Interviewer: What is the target?

Designer: A bacterial protein containing a DUF1036 domain. The sequence here may cover just one domain, and the binder is a nanobody. All structures and effects on binding here are computational predictions, not measured results.

Interviewer: The target sequence is: MLKFVNATTQDIWVSYMFYSPDVCSDEGGNWQAIGWYHMAPGGSTVPYANDLDDVHNRYWCYYAENADRSVVWAGPYSVYAPENGAAFNRCYQIGDTASRIIGMRLFDVGDNDNFTMTLTR

The starting nanobody is: QVQLQESGGGLVQAGGSLRLSCAASGSTSRIFEMGWYRQAPGKEREFVAAITIHGLMAYADSVKGRFTISRDNAKNTVYLQMNSLKPEDTAVYYCAVRLSGSSGYDYWGQGTQVTVSS

Where do they meet?

Designer: On an aromatic-rich patch of target strands and neighbouring loops, which the nanobody reaches mainly through CDR2, with help from CDR1. Numbering is sequential along each chain, with no antibody scheme.

Interviewer: Take the starting design as the reference, meaning the best so far. Is the binder mutant L56A likely to gain or lose affinity?

Designer: Likely to lose a great deal. L56, in CDR2, nestles against target W31, Y77 and Y92, and with alanine the model cannot place the binder reliably. A lone methyl probably leaves the space between those rings unfilled.

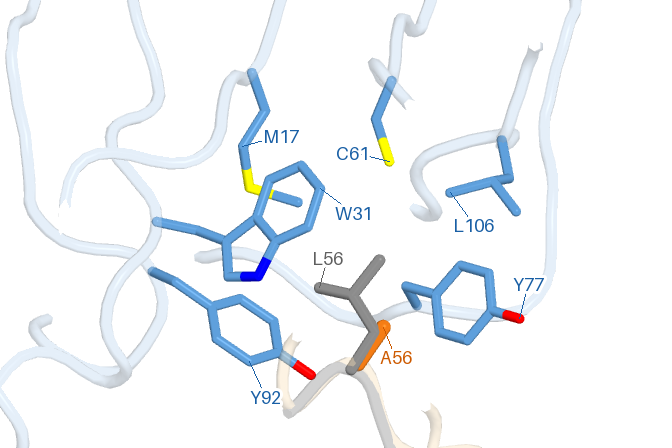
L56A overlaid on the reference pose near target W31, Y77 and Y92, with the old side chain gray, the new one orange and target residues blue. Each close-up shows one of several predicted models, with close polar atoms joined by dashes; a bond that most other predictions lack is treated as absent in the text.

Interviewer: Judge M57T: does predicted binding drop?

Designer: Yes, it drops. The binder's M57, also in CDR2, hydrogen-bonds through its backbone to target Y92, while the mutant has no dependable pose. Threonine has the same backbone atoms, so that bond alone doesn't explain the loss.

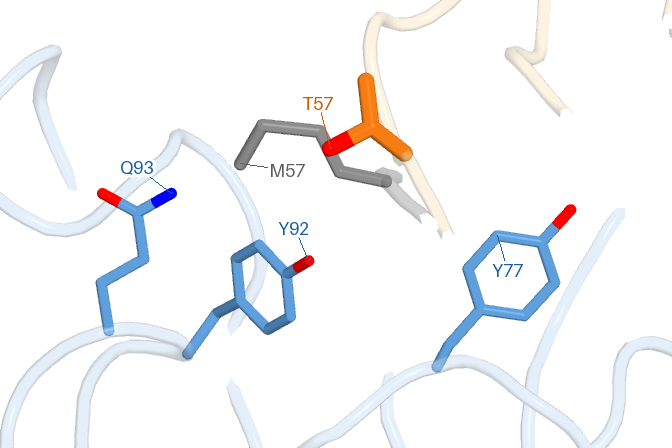
M57T with target Y77, Y92 and Q93.

Interviewer: What would you expect H54W to do to binding strength?

Designer: Probably next to nothing, so the reference stays. In CDR2, H54 lies against target Y19, W31 and N57. Tryptophan keeps those contacts and the backbone hydrogen bond to W31, but gives up histidine's hydrogen bond to N57. Its broader ring may make up the difference.

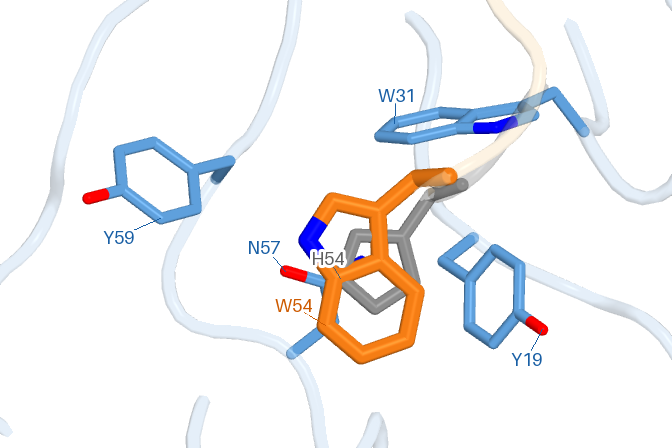
H54W with target Y19, W31, N57 and Y59.

Interviewer: Assess G55D/L56F/A58V: is affinity likely to rise or fall?

Designer: Likely to fall sharply. In the reference's CDR2, G55 grazes target Y92, L56 sits among the rings, and A58 rests on target P76 and Y77. The mutant finds no convincing placement. Every replacement is larger, so crowding is plausible, but I can't single one out.

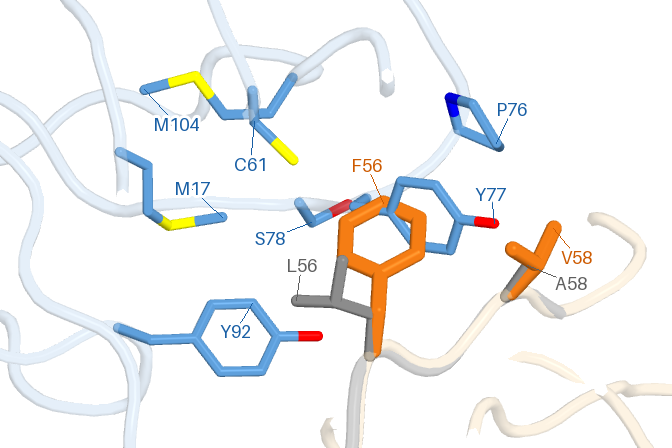
L56F and A58V overlaid on the reference pose near target P76, Y77 and Y92.

Interviewer: Does T52N lower predicted binding?

Designer: Yes, it does. T52, in CDR2, leans on target Y77, and with asparagine the pose becomes uncertain. Threonine's methyl may suit that aromatic surface better than a polar amide does.

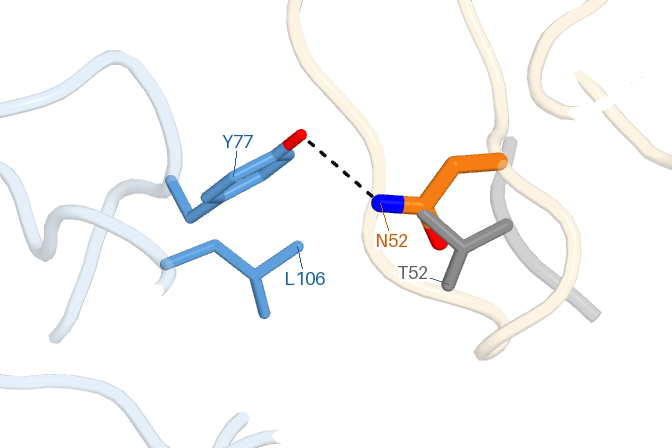
T52N with target Y77 and L106.

Interviewer: What should G55S/L56D/S100N do to binding?

Designer: Probably weaken it severely. G55 only brushes target Y92, as S100 in CDR3 does target Y59, whereas L56 is closely packed. No trustworthy pose emerges. Burying a charged aspartate among aromatic rings should be costly, though the other edits may contribute.

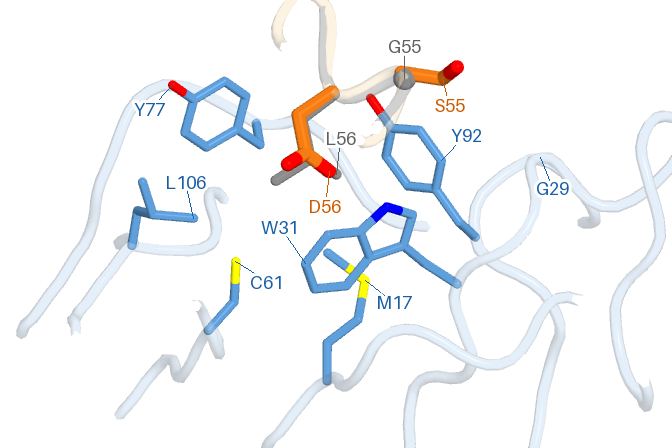
L56D and G55S overlaid on the reference pose near target W31, Y77 and Y92.

Interviewer: Is G55S/L56A/A58F likely to gain or lose affinity?

Designer: Likely to lose heavily, with the binder's placement unresolved. It shrinks the leucine beside target W31 and puts a bulky ring where alanine meets target P76 and Y77. L56A alone already brings a large predicted loss, so this says little about its companions.

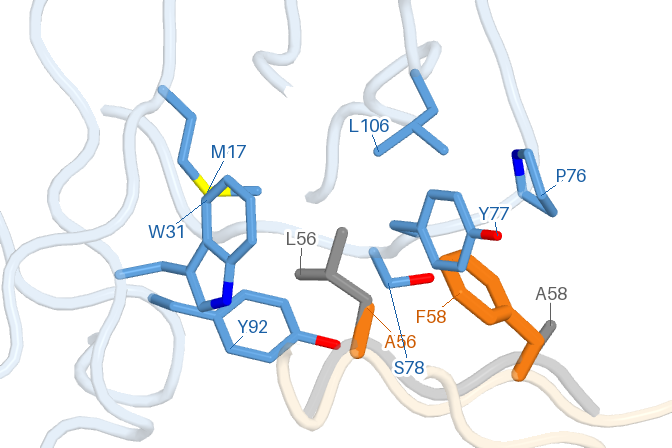
L56A and A58F overlaid on the reference pose near target W31, P76, Y77 and Y92.

Interviewer: Judge L56W/A58V/G101W: does modelled binding drop?

Designer: Yes, steeply, and the model settles on no pose. Tryptophan may be too large for leucine's niche, and valine adds bulk beside target P76. G101, in CDR3, just skims target Y59 in the reference, and the effect of its replacement can't be separated from the others.

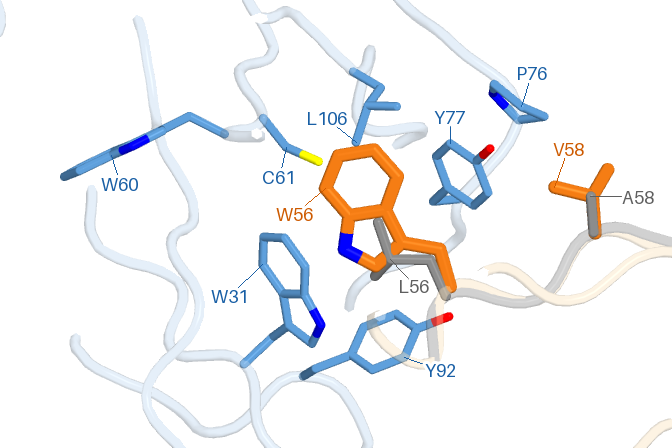
L56W and A58V overlaid on the reference pose near target W31, P76, Y77 and Y92.

Interviewer: What do you expect M57A to do to binding?

Designer: Probably weaken it. The pose that lets binder M57 hydrogen-bond to target Y92 is no longer dependable. Since shorter side chains fare worse whether polar or not, methionine's length may help support this stretch of CDR2.

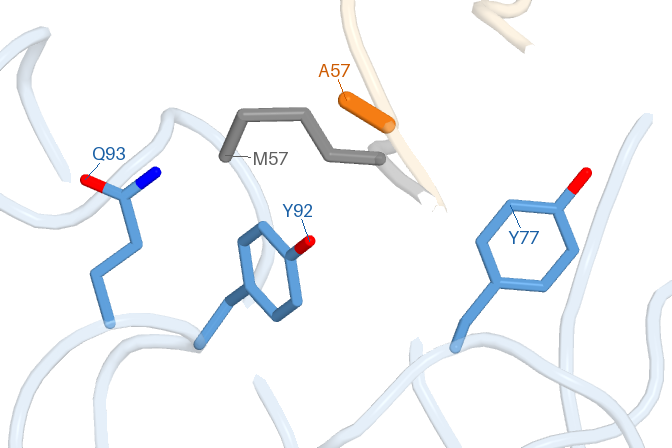
M57A with target Y77, Y92 and Q93.

Interviewer: Assess R30S/H54W/R98E: a likely gain or loss of affinity?

Designer: A likely gain, and this mutant becomes the reference, carrying all three edits forward. W54 again lies against target Y19, W31 and N57, keeping the backbone bond to W31 and losing the hydrogen bond to N57. Binder positions 30, in CDR1, and 98, in CDR3, make no lasting target contact before or after.

Interviewer: Then where does the predicted gain come from?

Designer: The contacts don't say. H54W alone is about neutral, which suggests that the arginine replacements matter, perhaps through charge or loop shape. Neither appears by itself, so the credit belongs to the combination.

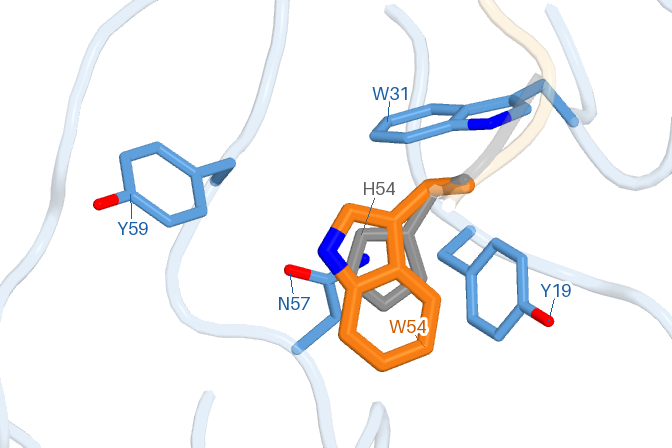
H54W with target Y19, W31, N57 and Y59.

Interviewer: Against that reference, does L56Q lower predicted binding?

Designer: Yes, drastically. Leucine's packing with target W31, Y77 and Y92 gives way to an undetermined pose. Glutamine is about as large as leucine but polar, which suggests that this niche needs hydrophobic character as well as volume.

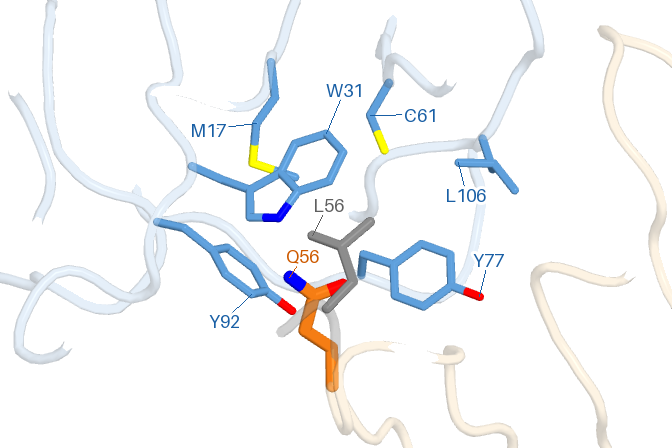
L56Q with target W31, Y77, Y92 and L106.

Interviewer: What would you expect of F32Y/T52L/L56F?

Designer: Probably much weaker binding. F32, in CDR1, rests against target Y59 and L106, T52 only lightly meets target Y77 in this reference, and L56 occupies its usual niche. The mutant can't be placed with confidence. An added hydroxyl at 32 or extra bulk at 52 or 56 could each disturb the fit.

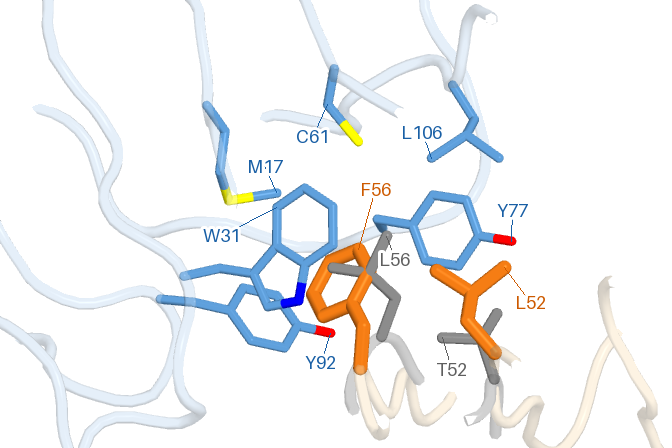
L56F and T52L with target W31, Y77, Y92 and L106.

Interviewer: Is M57I likely to gain or lose affinity?

Designer: Likely to lose it. Isoleucine keeps the backbone hydrogen bond to target Y92, but lacks the contact with target Q93 that methionine makes in this reference. Together with threonine and alanine, that points to a preference for a long, flexible side chain. The Q93 contact doesn't appear in every reference, so it may be only part of the reason.

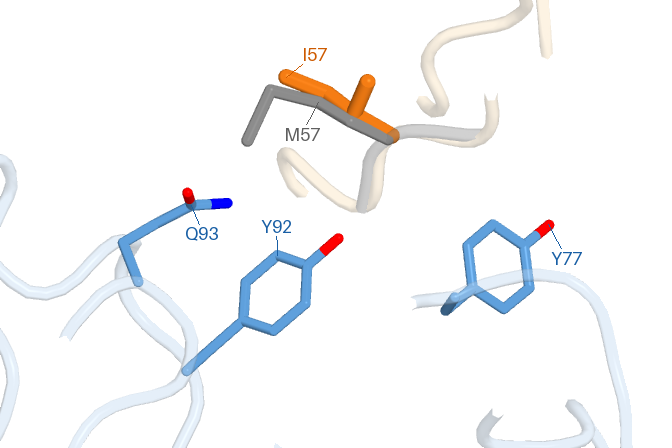
M57I with target Y77, Y92 and Q93.

Interviewer: Judge G101F: does predicted binding drop?

Designer: No, it climbs, and this becomes the reference. G101 has no persistent target contact in the preceding design, while phenylalanine reaches from CDR3 onto target Y59, L106, F107 and D108. The ring probably helps by covering a largely hydrophobic strand surface, next to where binder F32 already sits.

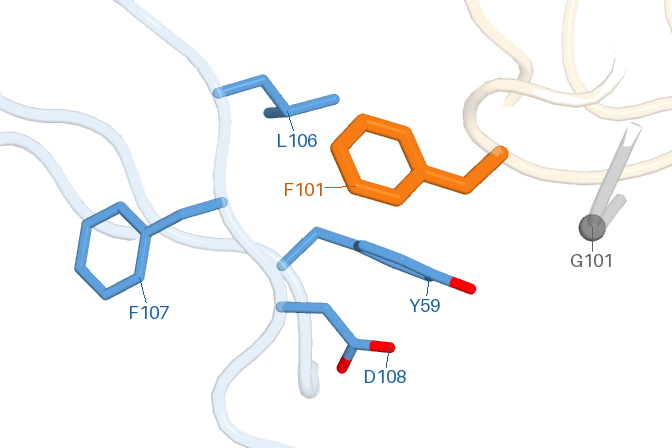
G101F, with the earlier binder overlaid on the new pose, near target Y59, L106, F107 and D108.

Interviewer: What should F32A/L56V/M57F do to binding strength?

Designer: Probably weaken it greatly, leaving no credible pose. Alanine removes the ring that meets target Y59 and L106, valine shortens the reach toward target W31, Y77 and Y92, and phenylalanine replaces the flexible methionine. Any of these could be responsible.

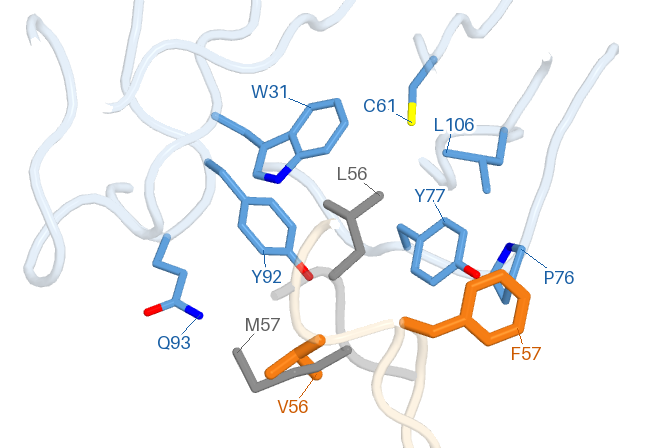
L56V and M57F overlaid on the reference pose near target W31, Y77, Y92 and Q93.

Interviewer: Assess W54D: is affinity likely to rise or fall?

Designer: Likely to fall a long way. W54 covers target Y19, W31 and N57 and bonds to W31 through its backbone, but with aspartate the model loses track of the pose. Histidine and tryptophan both offer a flat ring, which presumably suits these aromatic neighbours better than a small, charged group.

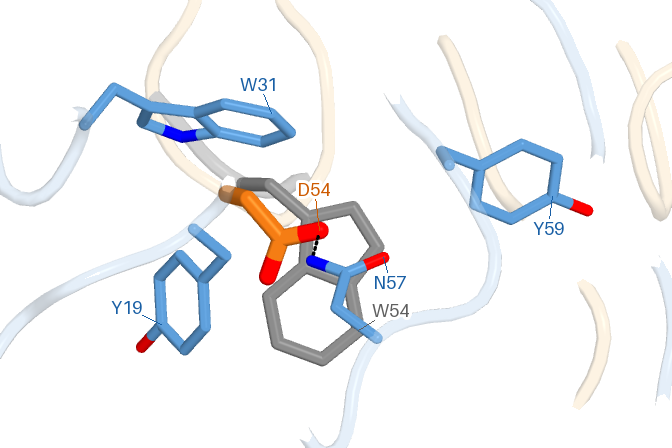
W54D with target Y19, W31, N57 and Y59.

Interviewer: Which design comes out best overall?

Designer: The one carrying R30S/H54W/R98E/G101F. It is predicted to bind far better than the start, although its modelled interface is only moderately confident.

Its sequence is: QVQLQESGGGLVQAGGSLRLSCAASGSTSSIFEMGWYRQAPGKEREFVAAITIWGLMAYADSVKGRFTISRDNAKNTVYLQMNSLKPEDTAVYYCAVELSFSSGYDYWGQGTQVTVSS

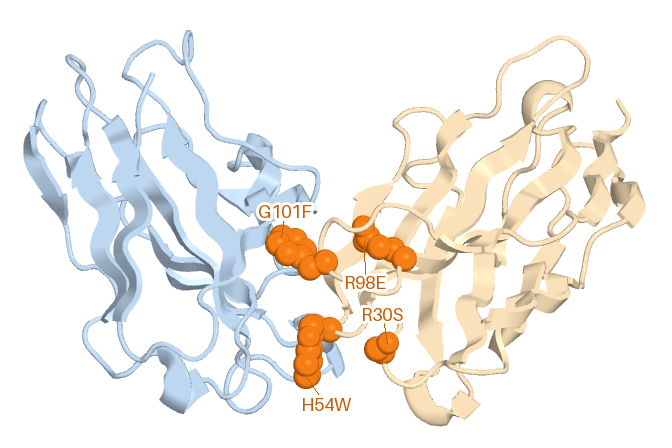
The whole final complex, with the target pale blue, the binder pale orange and side chains that differ from the start as orange spheres.

Interviewer: What does this target want from a binder?

Designer: The predictions favor hydrophobic and aromatic side chains fitted to its rings. In CDR2, that means leucine at 56 against target W31, Y77 and Y92, and histidine or tryptophan at 54 against target Y19 and W31. They prefer methionine at 57, whose backbone bonds to target Y92, and threonine at 52 beside target Y77. Alanine at 58 and phenylalanine at 32 also carry the interface, though neither is changed in isolation.

In CDR3, they favor phenylalanine at 101, covering target Y59, L106, F107 and D108. R30S and R98E are favored only as part of their combination with H54W.

They argue against aspartate at 54, asparagine at 52, and alanine, threonine or isoleucine at 57. Above all, they favor leaving L56 alone, since every mutant that replaces it, singly or alongside other edits, is predicted to bind far worse.